Q: The target is a PIN domain-containing protein from the Microgenomates group.

Target sequence: MDRVVLDTDTLIDYSKGYAPWIDTAMQTGSIRPVLPTIVIAEFFASKTLDDPYEIEVADRTFALFDRQDLTEPIAKTLGGLLRHKTYPVGAGTADLIIAATALSLQAPLATRNTAHFRSIPGLAFFPKVLP

Starting minibinder: MRITAAEFMERRAELHAPMNVVDREFKRVMASGAVSKEEKARARAVYKAIKHDFFKRMYELVDAFLSQ

Backbone model:
């Protein structure tokens, strides 16, 4: 079972019902979605979350995924990106943590915005299903 | 009653589809220059109530799936 790291926009899409491939992947067991905990922070920052059921839905939705904290190995990978300047100008800290997570886990990143990540060496992207 | 992964996916889609229509309509109303401030306020109140019911139903679904 191959792991795929989710970015924040992908989680938002899923929460709105737009990313059905995640449900399909979990049903078939072919792909194991991984949720970096920094994505949880960005998700909450992007929502008003003033409805108590919205908070509860979010918490239970996160429980569907394998959550990945910023561990020491991932932090070292992040440090390498920062030290060598191997990231696009203007990349946010959260983007770099997500990328470091994917690199450290040797897992591709699922994102709608490959431009934010394209220049990072060794970062693979979740491929489109093609003939 | 046990919820399969396939049933979970289907029930999520059934909740999202009508809510996405409501979300889109609400955004259209709020962006319109032709809709009065009073009508926008009423639309916001109705939207908030519909959205609350959606979150409640979605919570119940996800929680039931995880708790089985």
């Amino acid at each position: 079972m191959d792991r795929v790291v989710l970015d924040t926009d992908t989680l938002i899409d899923y929460s709105k019902g737009y990313a059905p491939w995640i449900d399909t992947a979990m049903q078939t067991g072919s792909i194991r979605p991984v949720l970096p905990t920094i994505v949880i922070a960005e998700f909450f920052a992007s929502k008003t979350l003033d409805d108590p059921y919205e908070i509860e839905v979010a918490d239970r939705t996160f429980a569907l995924f394998d959550r990945q904290d910023l561990t020491e190995p991932i932090a070292k990978t992040l440090g390498g990106l920062l030290r060598h300047k191997t990231y696009p100008v203007g990349a946010g800290t959260a983007d770099l943590i997500i990328a470091a997570t994917a690199l450290s886990l040797q897992a591709p990143l699922a994102t709608r915005n490959t431009a934010h990540f394209r220049s990072i060496p060794g970062l693979a992207f979740f491929p489109k299903v093609l003939p | 009653m046990r919820i399969t992964a396939a049933e979970f996916m289907e029930r999520r889609a059934e909740l999202h589809a009508p809510m996405n229509v409501v979300d889109r309509e609400f955004k259209r109303v709020m962006a319109s220059g032709a809709v009065s401030k009073e009508e926008k306020a009423r639309a916001r109140a109705v939207y908030k109530a519909i959205k609350h019911d959606f979150f409640k139903r979605m919570y119940e679904l996800v929680d039931a799936f995880l708790s089985q």

All structures here are computed, and every change in binding is a prediction rather than a measurement.

What happens when binder Asp63 goes to Glu?

A: The ranking stays about the same. Either acid forms a salt bridge with target Arg60, so the extra length seems to add nothing. The starting sequence remains the working design.

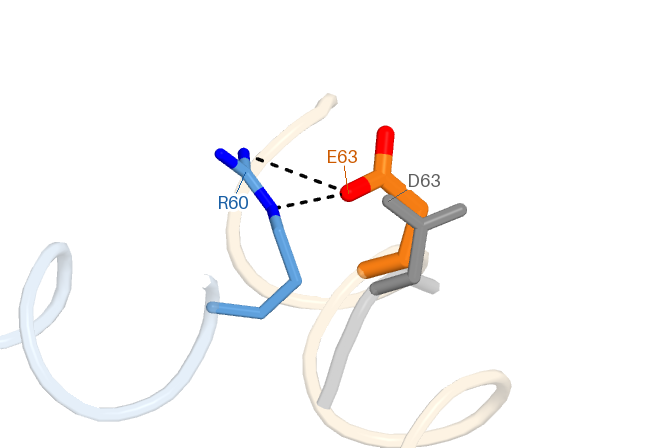
Asp63 to Glu beside target Arg60, with the old side chain gray, the new one orange and the target blue. Dashes in these pictures mark polar contacts in a single prediction; a bond that most other predictions lack is treated as absent in the text.

Q: And binder Leu66 to Asp?

A: Computed binding goes down, so Leu66 stays. From the second helix, leucine rests against target Arg60, Ala63 and Leu64. Aspartate offers only a salt bridge to Arg60, and binder Val62 also loses target Leu64. The charge pair apparently cannot make up for the lost nonpolar packing.

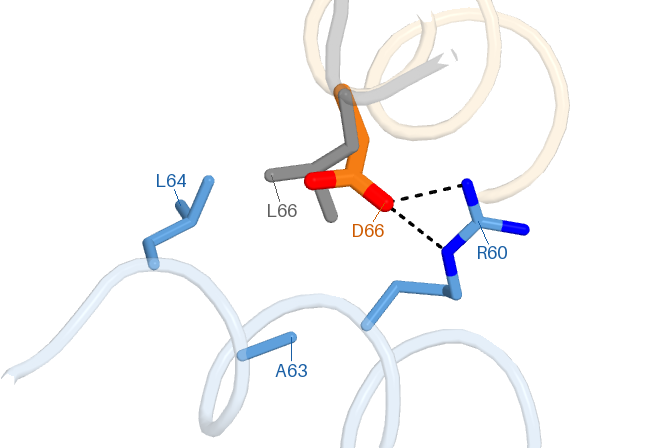
Leu66 to Asp, with target Arg60, Ala63 and Leu64.

Q: What about Ala5 to Glu, in the binder's first helix?

A: It ranks about level and is not kept. Glutamate lies against target Gln27 just as alanine does, and its charge finds no partner.

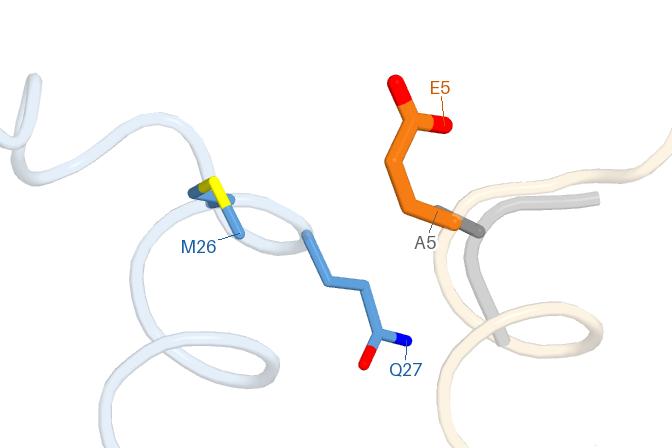
Ala5 to Glu near target Met26 and Gln27.

Q: Suppose the binder takes Ala5 to Ser and Ala6 to Asn together?

A: Computed binding hardly moves, and both alanines stay. Ser5 keeps the contact with target Gln27, while Asn6 only grazes it, suggesting that close packing at position 6 matters little.

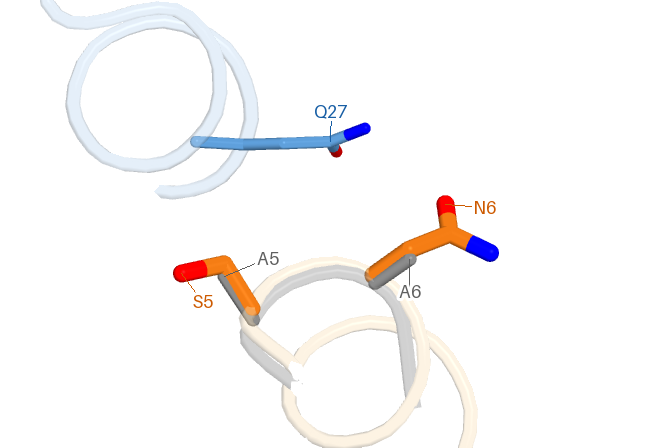
Ala5 to Ser and Ala6 to Asn, with target Gln27.

Q: How does binder Met9 to Ile fare?

A: It ranks higher and enters the working design. Methionine, in the first helix, touches target Asp23; isoleucine touches both Asp23 and Gln27. Its branched, less flexible side chain may sit more snugly against that target helix.

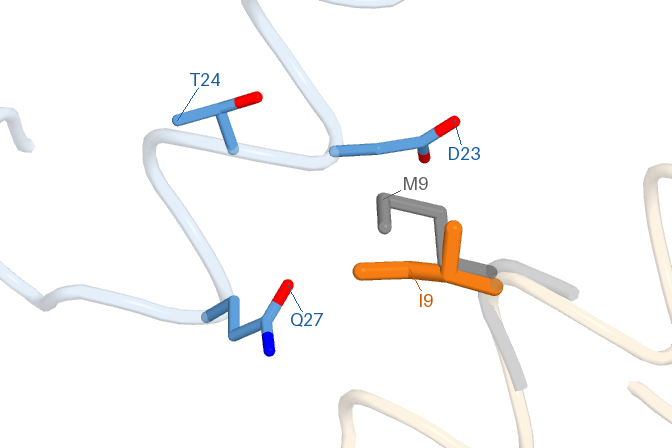
Met9 to Ile beside target Asp23, Thr24 and Gln27.

Q: What does Gln68 to Arg do at the binder's tail?

A: The design ranks lower, so Gln68 remains. Neither residue makes a lasting contact with the target, which leaves the drop unexplained.

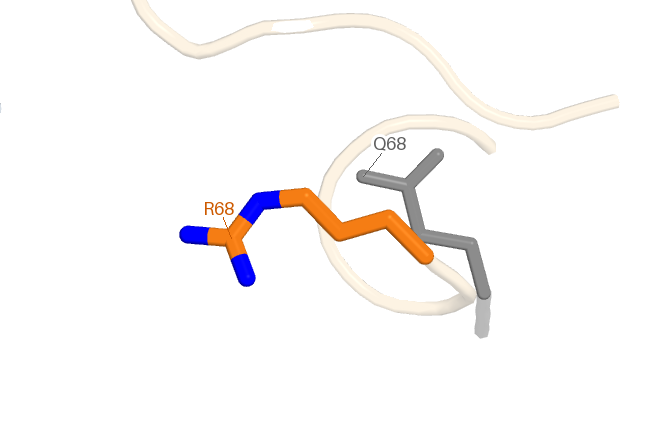
Gln68 to Arg, with no target residue close enough to draw.

Q: And binder Phe55 to Leu?

A: Computed binding is essentially unchanged, and Phe55 stays. Both side chains reach from the second helix to target Asp51, Tyr53, Glu54 and Val57, so an aromatic ring seems optional. In this variant, binder Lys27 also comes near the like-charged target Lys16.

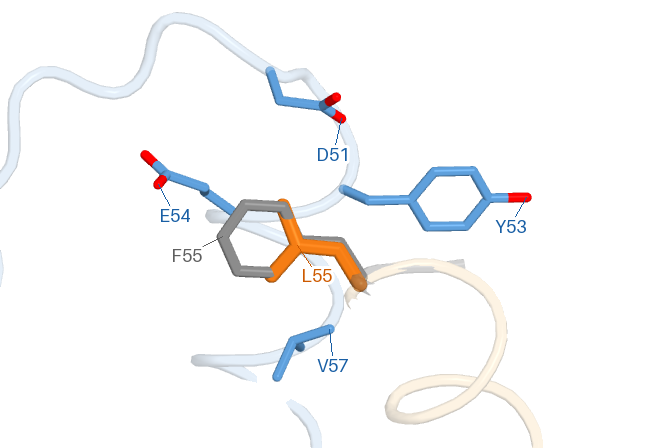
Phe55 to Leu among target Asp51, Tyr53, Glu54 and Val57.

Q: What comes of pairing Phe8 to Leu with Leu66 to Phe in the binder?

A: Computed binding goes down sharply, and neither is kept. In the first helix, Leu8 scarcely reaches target Leu64, which Phe8 leans on. Phe66 keeps target Ala63 and Leu64 but loses Arg60. Binder Phe55 and Val62 also lose target Asp51 and Leu64, respectively. This round alone cannot separate the two replacements.

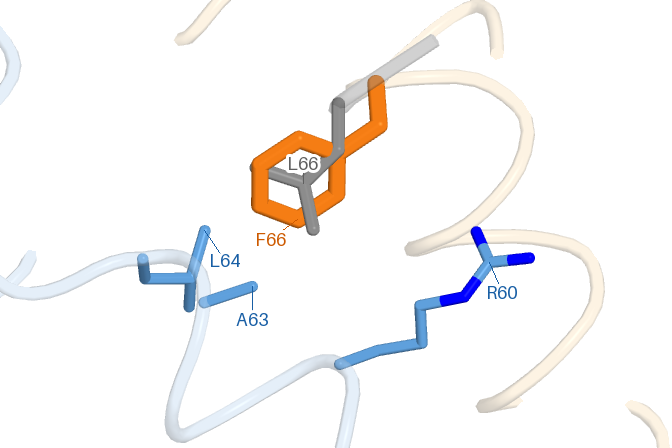
Leu66 to Phe, with target Arg60, Ala63 and Leu64.

Q: And binder Leu66 to Phe by itself?

A: It ranks far lower too, so this replacement suffices for a large drop. The same contacts vanish at binder positions 55, 62 and 66, and binder Tyr59 comes off target Arg60. The bulky ring probably disturbs how the helix sits. Leu66 stays.

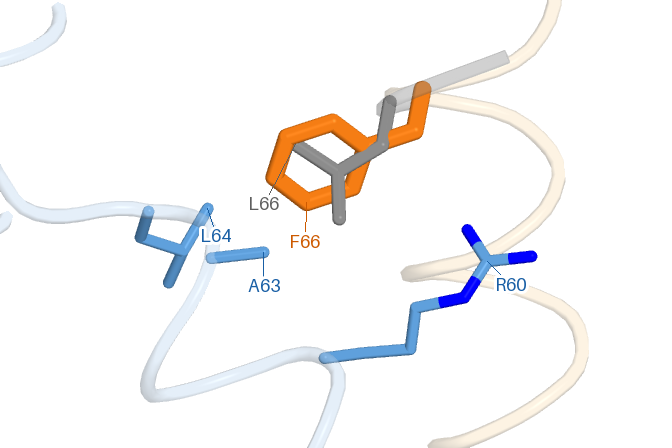
Leu66 to Phe beside target Arg60, Ala63 and Leu64.

Q: What about binder Tyr59 to Val with Val62 to Tyr?

A: Computed binding goes up, and both join the working design. In the second helix, Val59 keeps target Glu56 and Arg60 while trading Tyr53 for Val57. Tyr62 retains target Arg60 and Leu64, and adds packing and a hydrogen bond with Thr61. Elsewhere, binder Phe8 gains target Met26, and binder Leu66 loses target Ala63. The large ring may fit better at 62, though neither replacement can be credited alone.

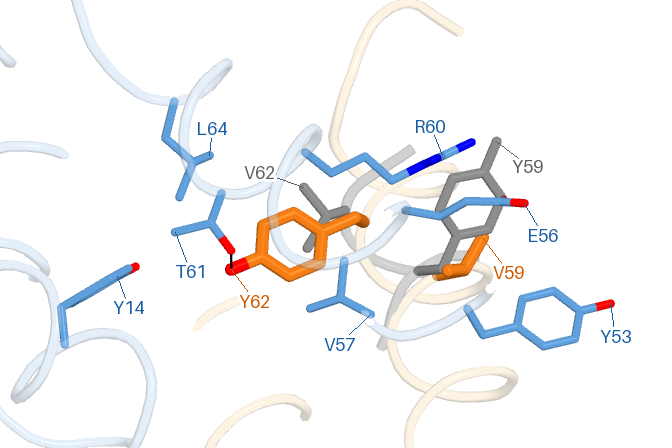
Tyr59 to Val and Val62 to Tyr, with target residues including Tyr53, Val57, Arg60, Thr61 and Leu64.

Q: How does binder Ala5 to Gln compare?

A: It ranks about the same and is left out. Glutamine touches target Gln27, as alanine does. Binder Arg12 gains a salt bridge with target Asp23, while binder Phe8 loses target Met26.

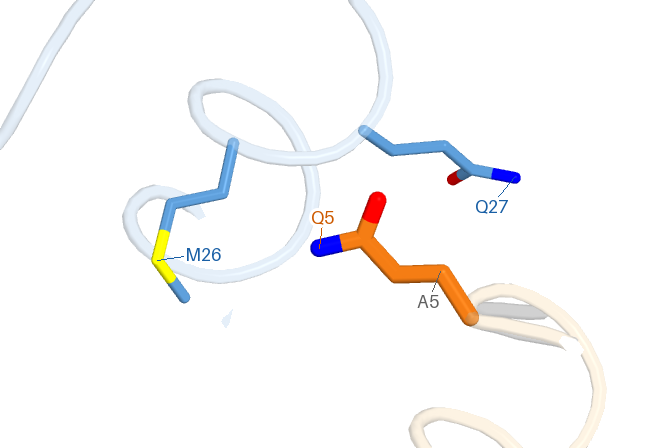
Ala5 to Gln near target Met26 and Gln27.

Q: What does binder Gln68 to Arg do in this working design?

A: This time computed binding holds steady, and Gln68 stays. Again neither residue settles against the target, so the contacts do not explain why the two rounds differ.

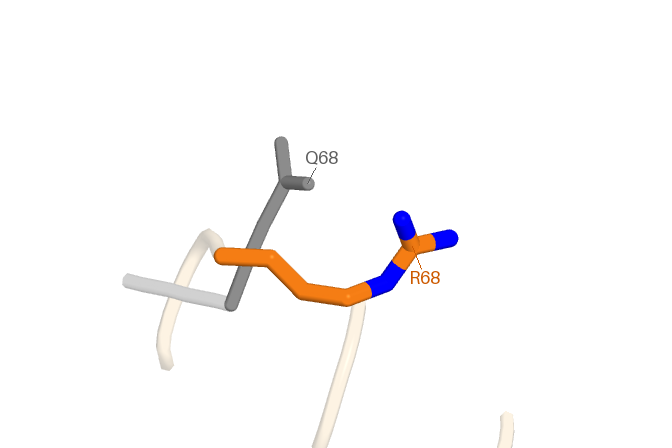
Gln68 to Arg, with no target residue in drawing range.

Q: And binder Ala6 to Asp with Phe8 to Trp?

A: The ranking barely shifts, so neither carries forward. Asp6 hydrogen-bonds to target Gln27, which alanine now only brushes. Trp8 exchanges packing against target Met26 and Leu64 for a hydrogen bond to Asp23. Binder Arg12 gains contacts with target Gly17, Tyr18 and Asp23, but binder Val59 loses target Arg60. Gains and losses may cancel.

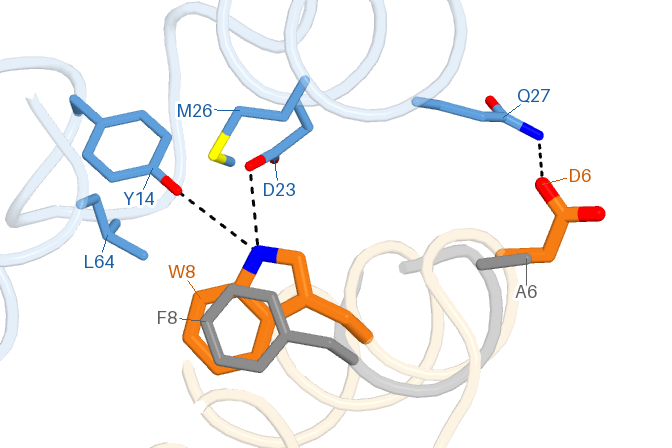
Ala6 to Asp and Phe8 to Trp, with target Tyr14, Asp23, Met26, Gln27 and Leu64.

Q: What if the binder takes Ile9 to Val and Val59 to Thr?

A: Computed binding is much the same, and the working design stands. Val9 still meets target Asp23 and Gln27, consistent with a branched side chain suiting that spot. Thr59 keeps target Arg60 and touches Tyr53 instead of Glu56 and Val57.

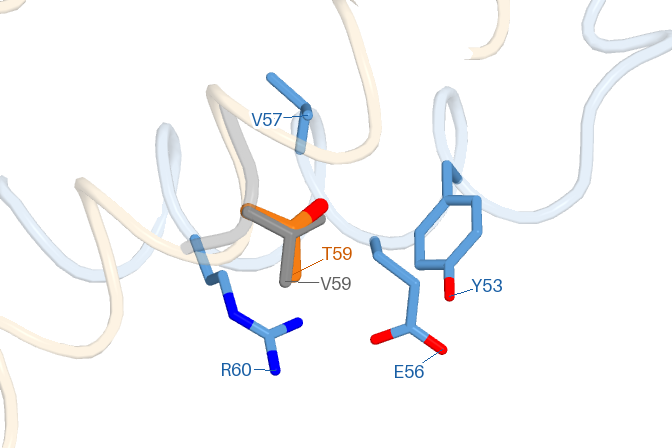
Val59 to Thr among target Tyr53, Glu56, Val57 and Arg60.

Q: How about binder Phe55 to Arg?

A: That ranks lower, so Phe55 remains. Arginine preserves the contacts with target Asp51, Tyr53, Glu54 and Val57 and adds salt bridges to both acids. Since leucine is tolerated, the site probably prefers a nonpolar group: partly burying a charge may cost more than the bridges return.

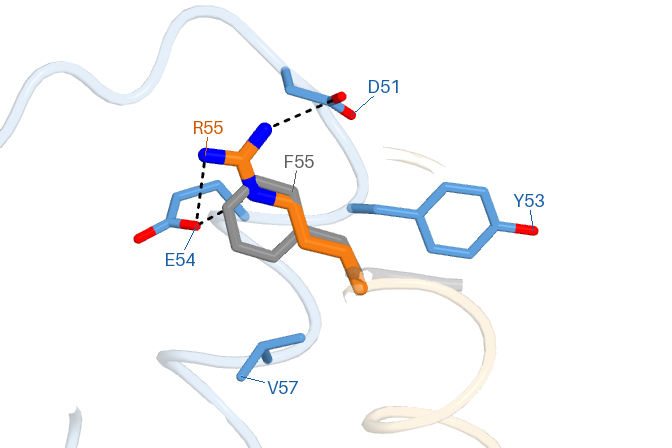
Phe55 to Arg among target Asp51, Tyr53, Glu54 and Val57.

Q: And binder Met1 to Gly with Lys51 to Arg?

A: The pair ranks higher and is carried forward. Lys51, in the second helix, has no stable target contact, whereas Arg51 forms salt bridges with target Asp50 and Glu54, perhaps because its broad charged group can span both. Neither residue at position 1 engages the target. Arginine is thus the likelier cause, but no variant isolates it.

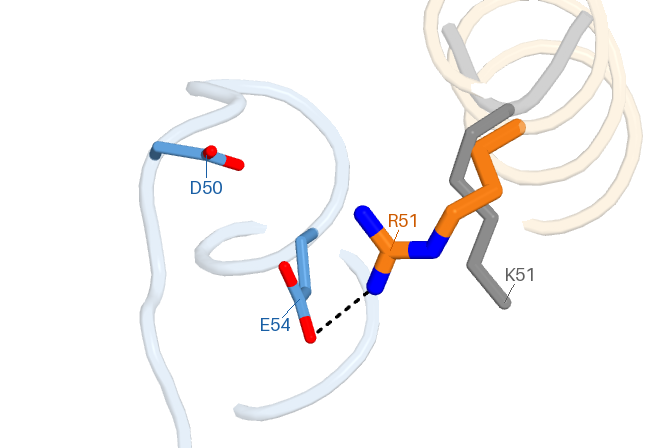
Lys51 to Arg beside target Asp50 and Glu54.

Q: Which design ranks highest overall?

A: The one combining Met1 to Gly, Met9 to Ile, Lys51 to Arg, Tyr59 to Val and Val62 to Tyr. It ranks far higher than the start, and its interface is predicted with confidence.

Final sequence: GRITAAEFIERRAELHAPMNVVDREFKRVMASGAVSKEEKARARAVYKAIRHDFFKRMVELYDAFLSQ

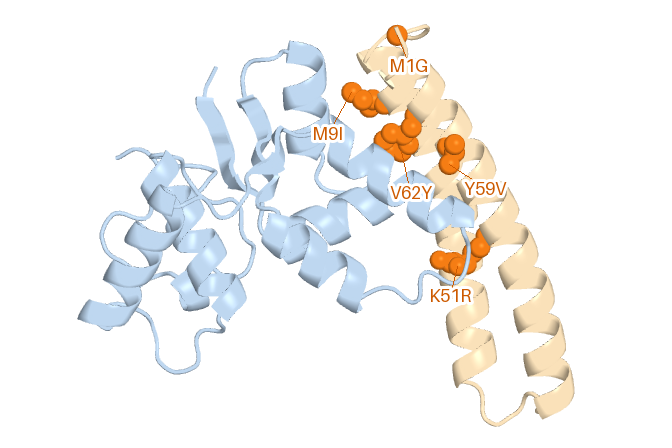
The whole final complex, with the target pale blue, the binder pale orange and side chains that differ from the start as orange spheres.

Q: What does this target want from a binder?

A: The predictions favor two helices with a largely nonpolar face and well-placed polar partners. On the binder's first helix, that means a branched residue at 9 against target Asp23 and Gln27. Binder Phe8 meets target Met26, while binder Arg12 and His16, neither of them varied, contact target Tyr14, Lys16 and Gly17.

On the second helix, they favor nonpolar Phe or Leu at 55 against target Tyr53 and Val57, a small residue at 59 paired with Tyr62 reaching target Thr61, and Leu66 beside target Arg60. Charge fits at binder 63, where either acid pairs with target Arg60, and probably at 51, where arginine reaches target Asp50 and Glu54.

Polar replacements at binder positions 5 and 6 bring no evident gain. The ones to avoid are Arg at 55, Asp at 66 and especially Phe at 66, while Arg at 68 is neutral at best. A new salt bridge can come with lower computed binding when it replaces a well-fitted nonpolar side chain.